Engineer: The target is a secretion system C-terminal sorting domain-containing protein from Flammeovirga, possibly just one domain of it: MLLENNSTENLSIFSNWRIYPTLVQDTTTVYPPIIGELFKVEIHSVKNNILLYKSTHKGNTEINCKDWPEGIYKIHIRQGNHKFCFRFLIHLL

The starting binder is an antibody Fv: VH: QVQLVQSGAELKKPGASVKLSCKASGYTSEYSVVSWVKQATGQGLEWIGEILPANGQQYYNEKFKGRATLTADKSTSTAYMELRSLRSEDSAVYFCARRDIERSEIIWGTGTTVTVSS VL: DIQMTQSPSSLSASVGDRVTITCKASDHRKYSFAWYQQKPGQAPRLLISGTSSLQTGVPSRFSGSGTGKDYTLTISSLQPEDFATYYCQQYSSGTATFGGGTKVEIK

This is the structural model for those sequences.
Amino acid sequence: MLLENNSTENLSIFSNWRIYPTLVQDTTTVYPPIIGELFKVEIHSVKNNILLYKSTHKGNTEINCKDWPEGIYKIHIRQGNHKFCFRFLIHLL
Amino acid sequence: QVQLVQSGAELKKPGASVKLSCKASGYTSEYSVVSWVKQATGQGLEWIGEILPANGQQYYNEKFKGRATLTADKSTSTAYMELRSLRSEDSAVYFCARRDIERSEIIWGTGTTVTVSS
Amino acid sequence: DIQMTQSPSSLSASVGDRVTITCKASDHRKYSFAWYQQKPGQAPRLLISGTSSLQTGVPSRFSGSGTGKDYTLTISSLQPEDFATYYCQQYSSGTATFGGGTKVEIK
Repeated sequence: MLLENNSTENLSIFSNWRIYPTLVQDTTTVYPPIIGELFKVEIHSVKNNILLYKSTHKGNTEINCKDWPEGIYKIHIRQGNHKFCFRFLIHLL
Repeated sequence: QVQLVQSGAELKKPGASVKLSCKASGYTSEYSVVSWVKQATGQGLEWIGEILPANGQQYYNEKFKGRATLTADKSTSTAYMELRSLRSEDSAVYFCARRDIERSEIIWGTGTTVTVSS
Repeated sequence: DIQMTQSPSSLSASVGDRVTITCKASDHRKYSFAWYQQKPGQAPRLLISGTSSLQTGVPSRFSGSGTGKDYTLTISSLQPEDFATYYCQQYSSGTATFGGGTKVEIK
């Protein structure tokens, strides 16, 4: 799965969810296309499928990854009946 | 198995620029990060920066910001490091390294020697 | 800025000796801490990542540990092929910093 603005479940180019940065040092941010509407965020490590983050938000959401091991992570976003999946990378070498 | 082929040795005058290449032979993933490291003769390792070719995102050592530019061409699996305003202390071997996070391996290039002399 | 103090700068040891190399990092980020080996005329080789995770193909006589900001590389029984320079590295806040290196010479 691509590291930016990709979701196999979101075909609308006008629903511009963004995760930035996707090469992550300490933090990354979820940018919803509409501020004020609730969405759920869950983040799993790809390697071992461990849940590292679960929360509900309605605006730009900063995710603190400072103590996370290096690896590939999946962000699952749920808003109403819509699901989005993005990936980001923590590189520590 | 990925191998990294670095461009050949460079002889440059002070004030010139150099653009080094690092081509991956074989498959690389979108999670592959390319790093650049300088080593002057008889000296230690110095990190220049890194780039994620998949989206162009990059980080730099402050010592090299403004003089070094990292780029990548996904279609040719080649990463580049340009170093401008060369001076004698830039004479060194420059290594590229590529790491695919999923494999936990680092593959190194053989290095490119840059000599800056008047 | 990450500061990295590696010691000693050089050492001489006999085959079979236990060798310990230390680095004091400016940050306690254990997942970003690594050790590299470099032989003359060659690129560096990653030995250990994440403070203690041994890379594939690296002999088990190499080990790493860390407490707080203090990190160590240990070679439990030095072999002739271990003659090399060793570097620590930590990556934090978008910057990777190498230690100054430790040259290991076989007596």

Where does it sit?

Analyst: On the target's strands and loops around P21 to D26, K66 to I72 and R87 to L93. The heavy chain (HC) covers L23, I72, L89 and H91, while the light chain (LC) meets Q25, D26, K66 and the terminal L92 and L93. Numbering runs sequentially along each chain, and residues without HC or LC are the target's. Every structure and outcome here is computed rather than measured.

Engineer: Is the first trial, HC Y31D, predicted to be good or bad for binding?

Analyst: Very bad. In CDR-H1, the tyrosine rests on I72 and hydrogen-bonds to R87. Aspartate might seem a natural partner for arginine, but no reliable pose emerges. Losing the ring against I72 may be part of the cost.

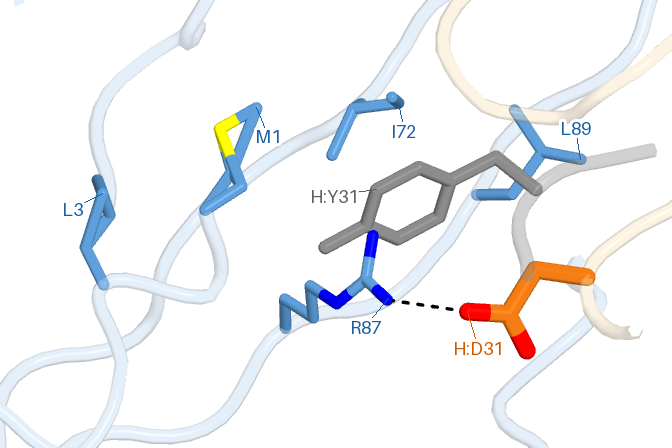
HC Y31D near target I72, R87 and L89, with the old side chain gray, the new one orange and target residues blue. These views use one predicted model apiece and draw its polar contacts as dashes; a bond that most other predictions lack is treated as absent in the text.

Engineer: Evaluate HC N55Q with LC S32I: a better, worse or equivalent binder?

Analyst: A far worse one, by prediction. HC N55 in CDR-H2 hydrogen-bonds to T22, and LC S32 in CDR-L1 touches L92. Both replacements need more room, and the complex has no convincing arrangement. Either could be responsible.

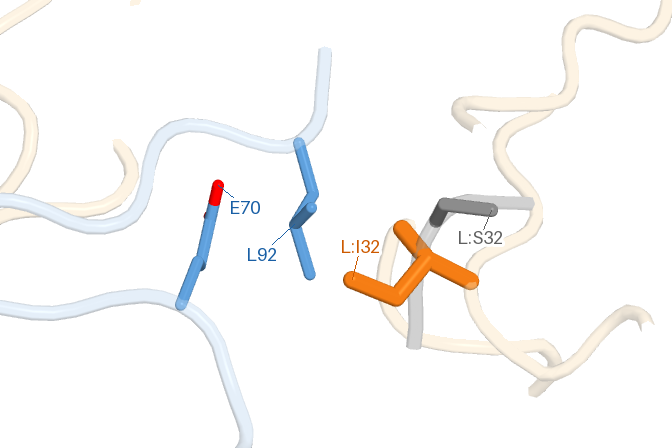
LC S32I laid onto the earlier pose, beside target E70 and L92.

Engineer: Do HC Y31W and LC Y31I push predicted affinity up or down?

Analyst: Sharply down, with no dependable pose. Tryptophan keeps an aromatic ring but lacks tyrosine's hydroxyl for R87. Isoleucine replaces a CDR-L1 ring lying against D67, W68 and P69. The two effects can't be separated.

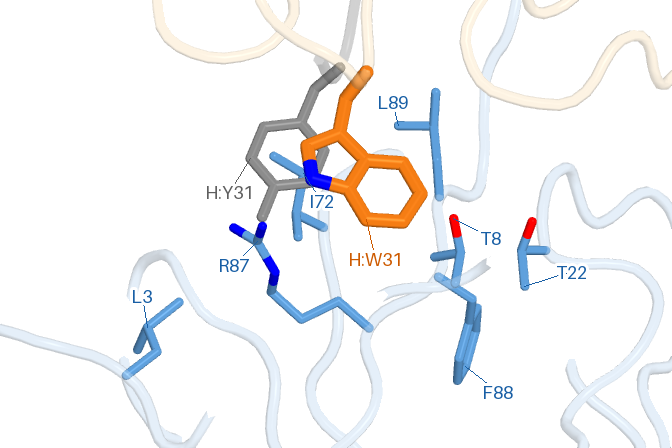
HC Y31W with target residues including I72, R87 and L89.

Engineer: In what direction, if any, do HC V33H and HC I101Y move binding?

Analyst: Downward, in the prediction. HC V33 in CDR-H1 and HC I101 in CDR-H3 both touch H91, the latter also G71 and L89. The variant docks differently, with histidine against N10 and L11 and tyrosine against F86. Perhaps the original site can't accommodate both rings.

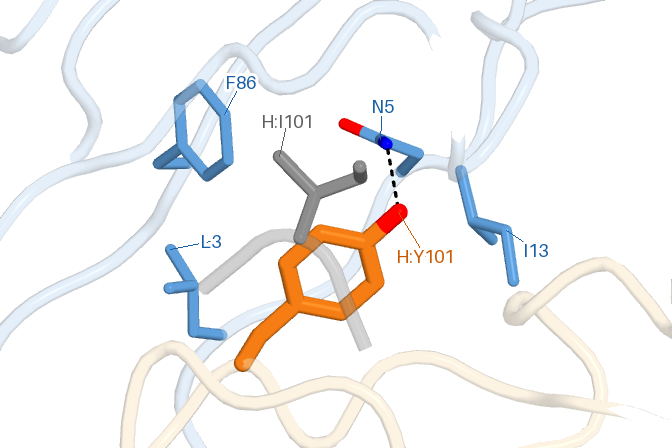
HC I101Y near target I13 and F86, with the old binder laid onto the new pose.

Engineer: Up, down or flat after HC Y31L?

Analyst: Predicted binding is far down. Leucine could in principle cover I72, but it cannot hydrogen-bond to R87, and the pose becomes uncertain. Hydrophobicity alone seems insufficient here.

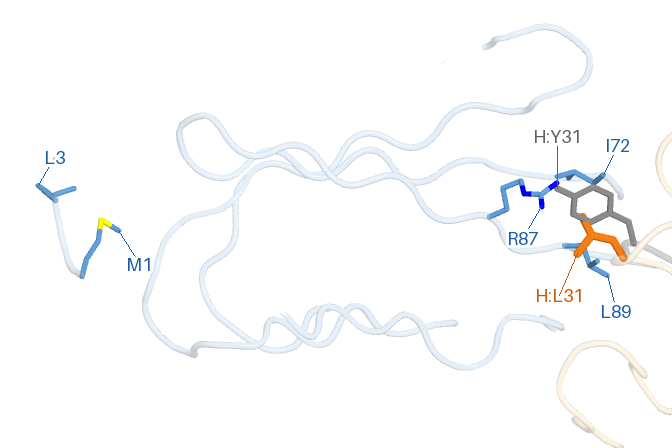
HC Y31L beside target I72, R87 and L89.

Engineer: What would you expect from LC R29Y?

Analyst: Expect much weaker binding. This CDR-L1 arginine forms a salt bridge with D26 and hydrogen-bonds to the backbone of Q25 and K66. Tyrosine has neither the charge nor the multiple donors, which may be why no trustworthy pose appears.

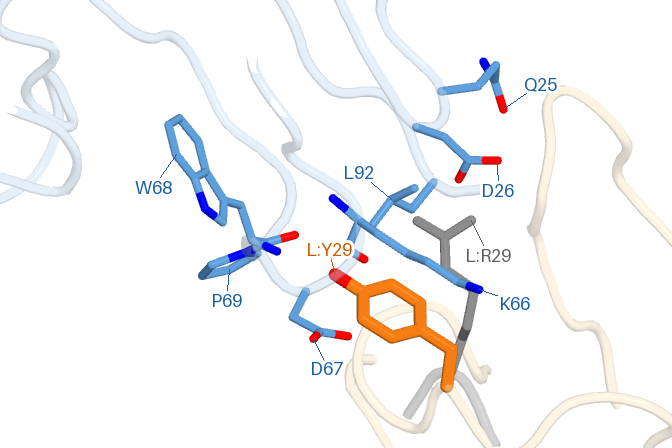
LC R29Y laid onto the earlier pose, near target Q25, D26 and K66.

Engineer: Good or bad for binding: LC Y91R, S92Y and G94Y together?

Analyst: Good, as modelled, and this CDR-L3 trio becomes the best design so far. At LC 91, arginine keeps tyrosine's contact with L92 and L93 and adds hydrogen bonds to the backbone of H91 and L93. At LC 94, glycine offers only a backbone bond to Q25. Tyrosine retains that, lies against V24 and Q25, and bonds to the backbone of D26 and T27. LC Y92 only grazes Q25, where serine has no steady contact.

The new backbone bonds plausibly outweigh LC R29 losing its bonds to Q25 and D26, though no single mutation can take the credit.

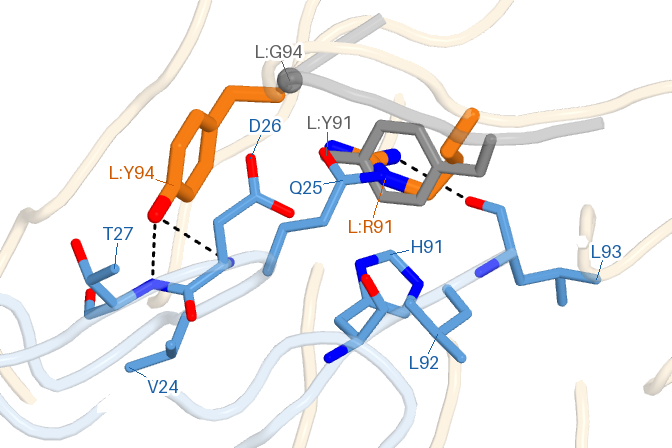
LC Y91R and G94Y with target V24 to T27 and H91 to L93.

Engineer: On that design, evaluate HC Y31L with HC E50H.

Analyst: A far worse binder is predicted, with no settled pose. HC Y31 now touches L2 and L89 as well as I72 and R87, and HC E50 in CDR-H2 hydrogen-bonds to H91. Leucine is already costly alone in the starting design, so this says little about the histidine.

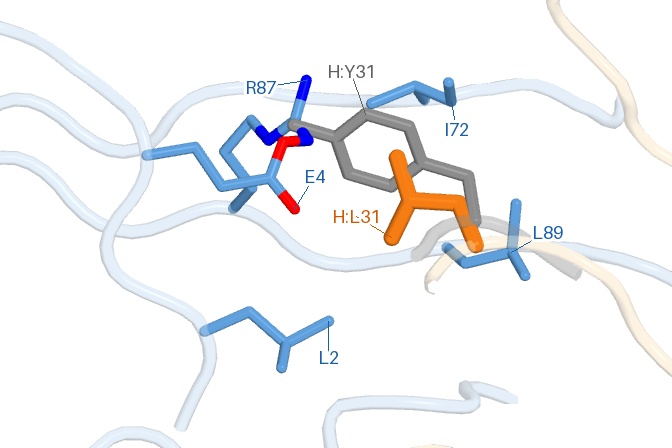
HC Y31L near target L2, I72, R87 and L89.

Engineer: What's your view on LC Y31R: affinity up or down?

Analyst: Up, by prediction, and it carries forward. Since the CDR-L3 changes, this tyrosine has no steady contact. Arginine reaches the backbone of Q25, C65, K66 and W68, forms a salt bridge with D26 and lies against L92. That resembles LC R29's original role, and suggests this spot suits a long, positive side chain rich in hydrogen-bond donors.

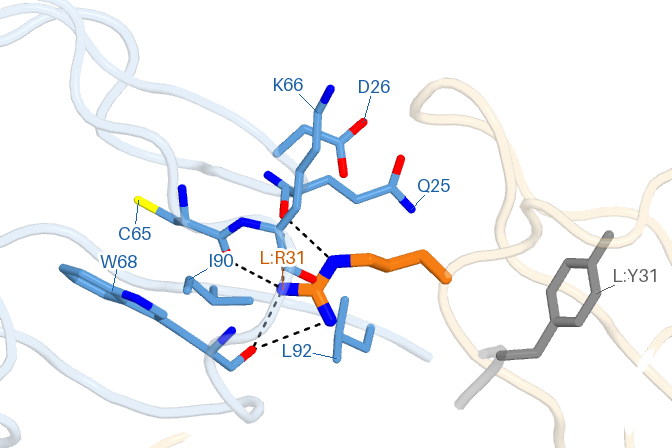
LC Y31R among target Q25, D26, C65, K66, W68 and L92.

Engineer: Which way, if any, does LC F33V move binding?

Analyst: Downward, as computed. Neither residue at this CDR-L1 position makes steady contact with the target, so direct contacts don't explain it. The smaller side chain may support the loops differently: the LC gains contacts with L93, while the HC loses some with I72, L89 and H91.

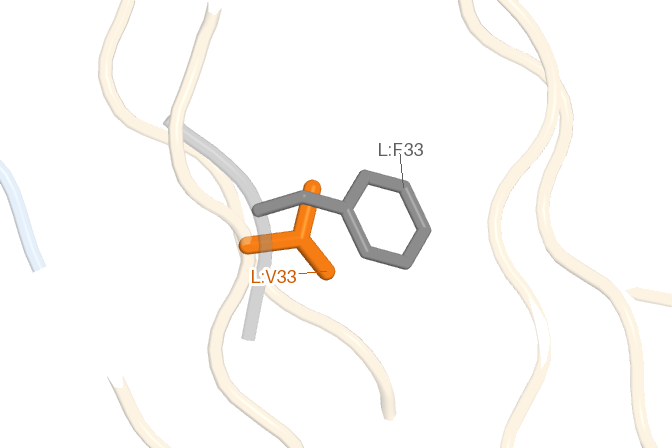
LC F33V, with no target residue close enough to be drawn.

Engineer: And HC Q57N: up, down or flat?

Analyst: Down, in the model. The CDR-H2 glutamine hydrogen-bonds to T22 and to the backbone of T22 and L23. Asparagine preserves those bonds but, one carbon shorter, no longer touches P21. Reach appears to matter.

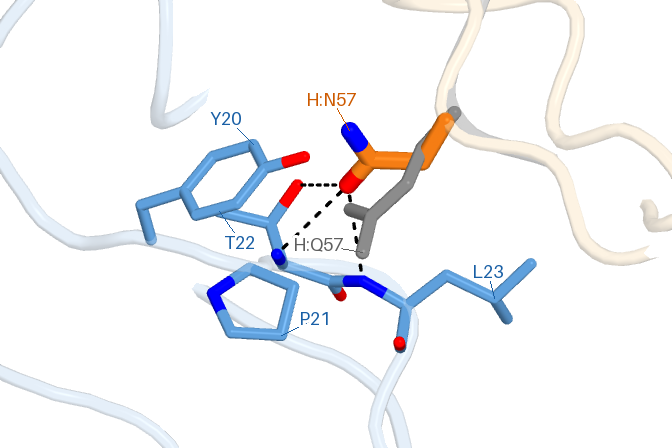
HC Q57N near target Y20 to L23, with the old binder laid onto the new pose.

Engineer: What should I expect from HC L52Y, Y59V and E102N?

Analyst: Much weaker predicted binding. In CDR-H2, tyrosine at HC 52 covers L23 and L89 as leucine does, but valine at HC 59 loses the bond to L23's backbone and hardly reaches that residue. In CDR-H3, asparagine at HC 102 only brushes I72, where glutamate rests against it. The shortened side chains are the likelier culprits, though neither is isolated.

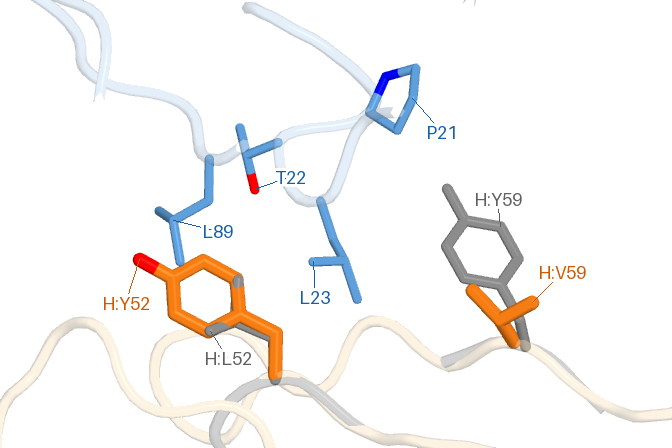
HC L52Y and Y59V beside target P21, T22, L23 and L89.

Engineer: Are LC S49A, Y92T and S93Q good or bad for binding?

Analyst: Very bad, the prediction says. Framework position LC 49 only skims L93 before and after, as LC 92 does Q25. At LC 93, glutamine trades serine's backbone bond to Q25 for contacts with D26 and T27. Meanwhile LC R31 loses its salt bridge with D26, so the new contacts may come at the expense of a more useful one.

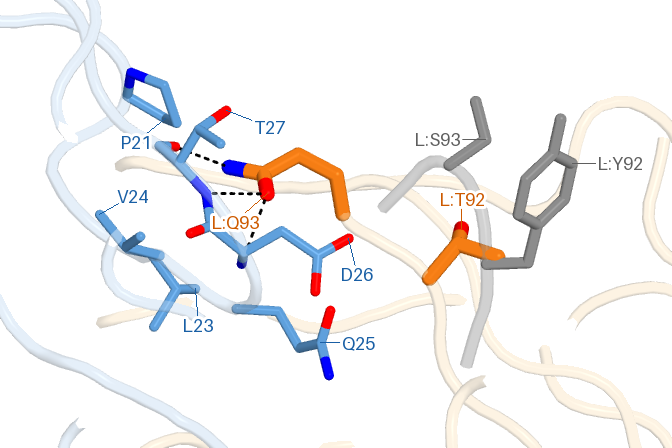
LC S93Q and Y92T near target Q25, D26 and T27, with the old binder laid onto the new pose.

Engineer: Better, worse or equivalent with LC S32V and LC Q89M?

Analyst: Worse, as predicted. Valine touches both L92 and L93, and the CDR-L3 methionine meets L93 more fully than glutamine does. But LC S32's hydrogen bond to L92's backbone goes, and LC R91 shifts its bond from L93 to L92. Extra hydrophobic contact with these leucines apparently doesn't compensate.

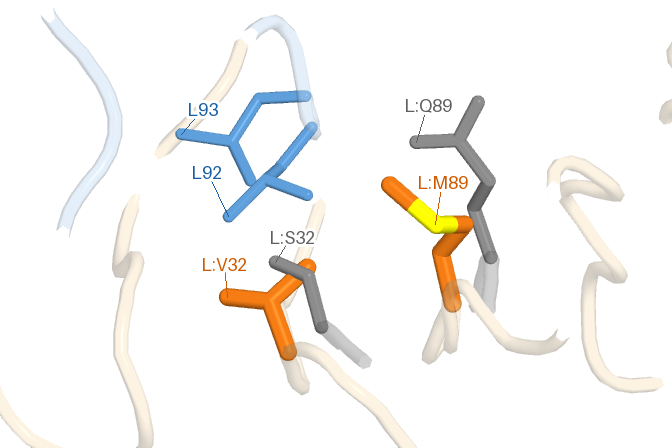
LC S32V and Q89M beside target L92 and L93.

Engineer: Does HC Y31S push affinity up or down?

Analyst: Down, computationally. Serine still touches I72 and L89 but loses R87, hydrogen bond included. A hydroxyl seems to need tyrosine's length to get there. The contacts don't show why serine keeps a pose when aspartate and leucine don't, although the surrounding design differs.

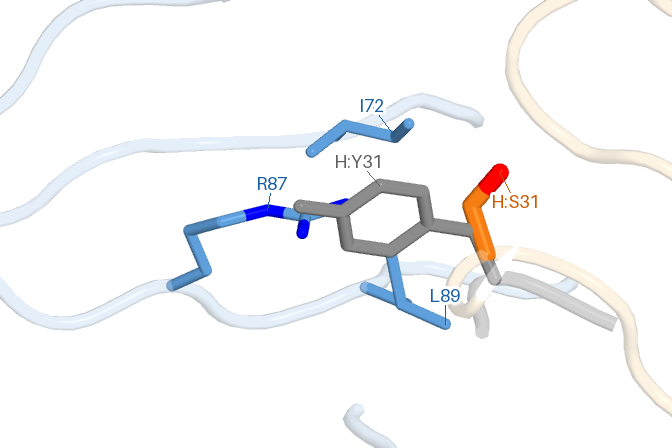
HC Y31S with target I72, R87 and L89.

Engineer: In what direction do HC Q57E and HC I106L take binding?

Analyst: Upward, by prediction, giving a new best design so far. Glutamate matches glutamine's length, keeps the bonds to T22 and L23 and the contact with P21, and also touches Y20. Its carboxylate is a good acceptor for backbone amides and a threonine hydroxyl. HC 106 in CDR-H3 is marginal to L93 either way, so glutamate is the likelier contributor, but the pair isn't separated.

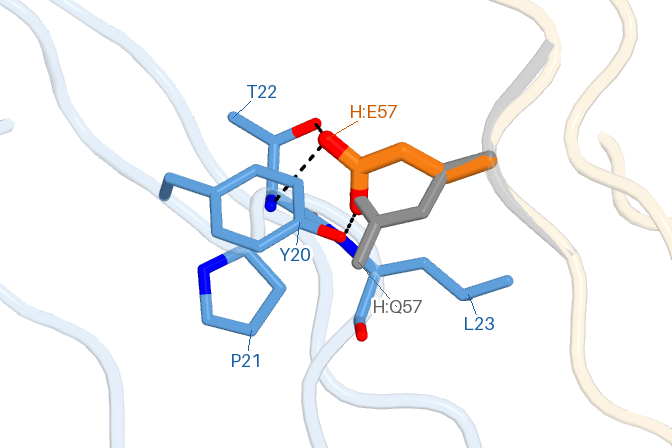
HC Q57E alongside target Y20, P21, T22 and L23.

Engineer: Up, down or flat after HC V33N, HC I101Y and LC R31D?

Analyst: Far down in the prediction, with no credible pose. Asparagine replaces a valine touching L23 and H91, and tyrosine crowds in where isoleucine meets E70, G71 and H91. Aspartate removes arginine's backbone bonds and puts a negative charge near D26. Any of them could contribute.

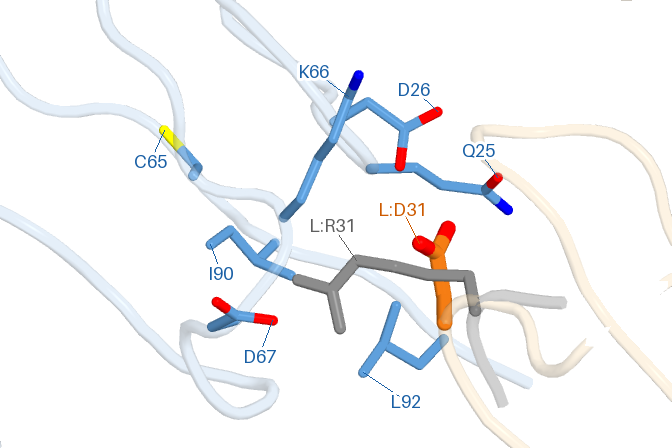
LC R31D laid onto the earlier pose, near target Q25, D26, C65 and K66.

Engineer: What would you expect from LC Y94R?

Analyst: Expect roughly unchanged binding. Arginine gives up tyrosine's contacts with V24, D26 and T27, keeps the backbone bond to Q25 and gains a bond to L23's backbone, which HC Y59 loses. It looks like an even trade, and tyrosine stays.

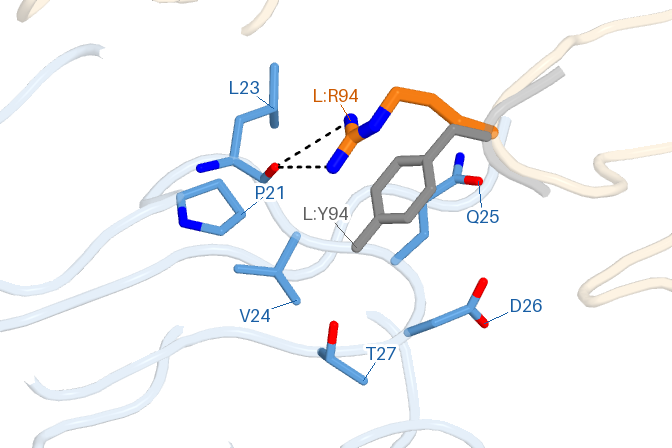
LC Y94R near target L23 to T27.

Engineer: Which design comes out best overall?

Analyst: The one carrying HC Q57E and I106L with LC Y31R, Y91R, S92Y and G94Y. It is predicted to bind far better than the start, with a confident interface: VH: QVQLVQSGAELKKPGASVKLSCKASGYTSEYSVVSWVKQATGQGLEWIGEILPANGEQYYNEKFKGRATLTADKSTSTAYMELRSLRSEDSAVYFCARRDIERSELIWGTGTTVTVSS VL: DIQMTQSPSSLSASVGDRVTITCKASDHRKRSFAWYQQKPGQAPRLLISGTSSLQTGVPSRFSGSGTGKDYTLTISSLQPEDFATYYCQQRYSYTATFGGGTKVEIK

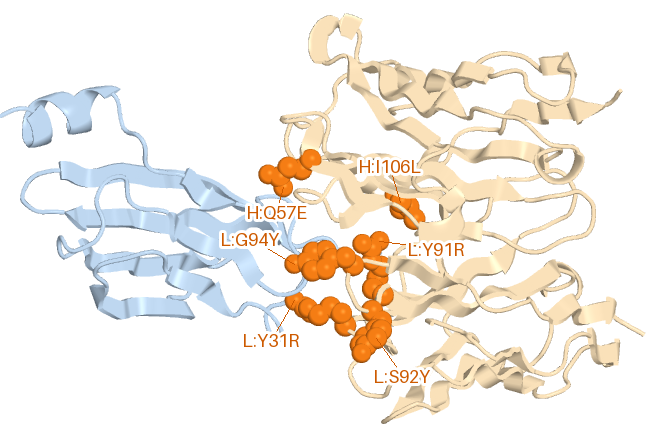
The whole final complex, with the target pale blue, the binder pale orange and side chains differing from the start as orange spheres.

Engineer: So what does this target want from a binder?

Analyst: The predictions favor side chains that reach its exposed backbone. On the LC, that means arginine at 31 for D26 and the C65 to W68 loop, with arginine at 91 and serine at 32 along the terminal leucines. LC 94 accepts tyrosine or arginine, both keeping the backbone bond to Q25.

On the HC, they favor tyrosine at 31 to span I72, R87 and L89, a side chain of glutamate's length at 57 for T22 and L23, and tyrosine at 59 for L23's backbone. Compact hydrophobic residues at HC 33, 52 and 101 cover L23, L89 and H91, alongside HC E50 bonding to H91 and HC R99 pairing with E70, though these aren't examined singly.

They argue against replacing HC Y31, shortening HC 57 or shrinking LC F33. On the weaker evidence of combined mutations, they also disfavor rings at HC 33 and 101, negative charge facing D26, and trading backbone hydrogen bonds for hydrophobic bulk.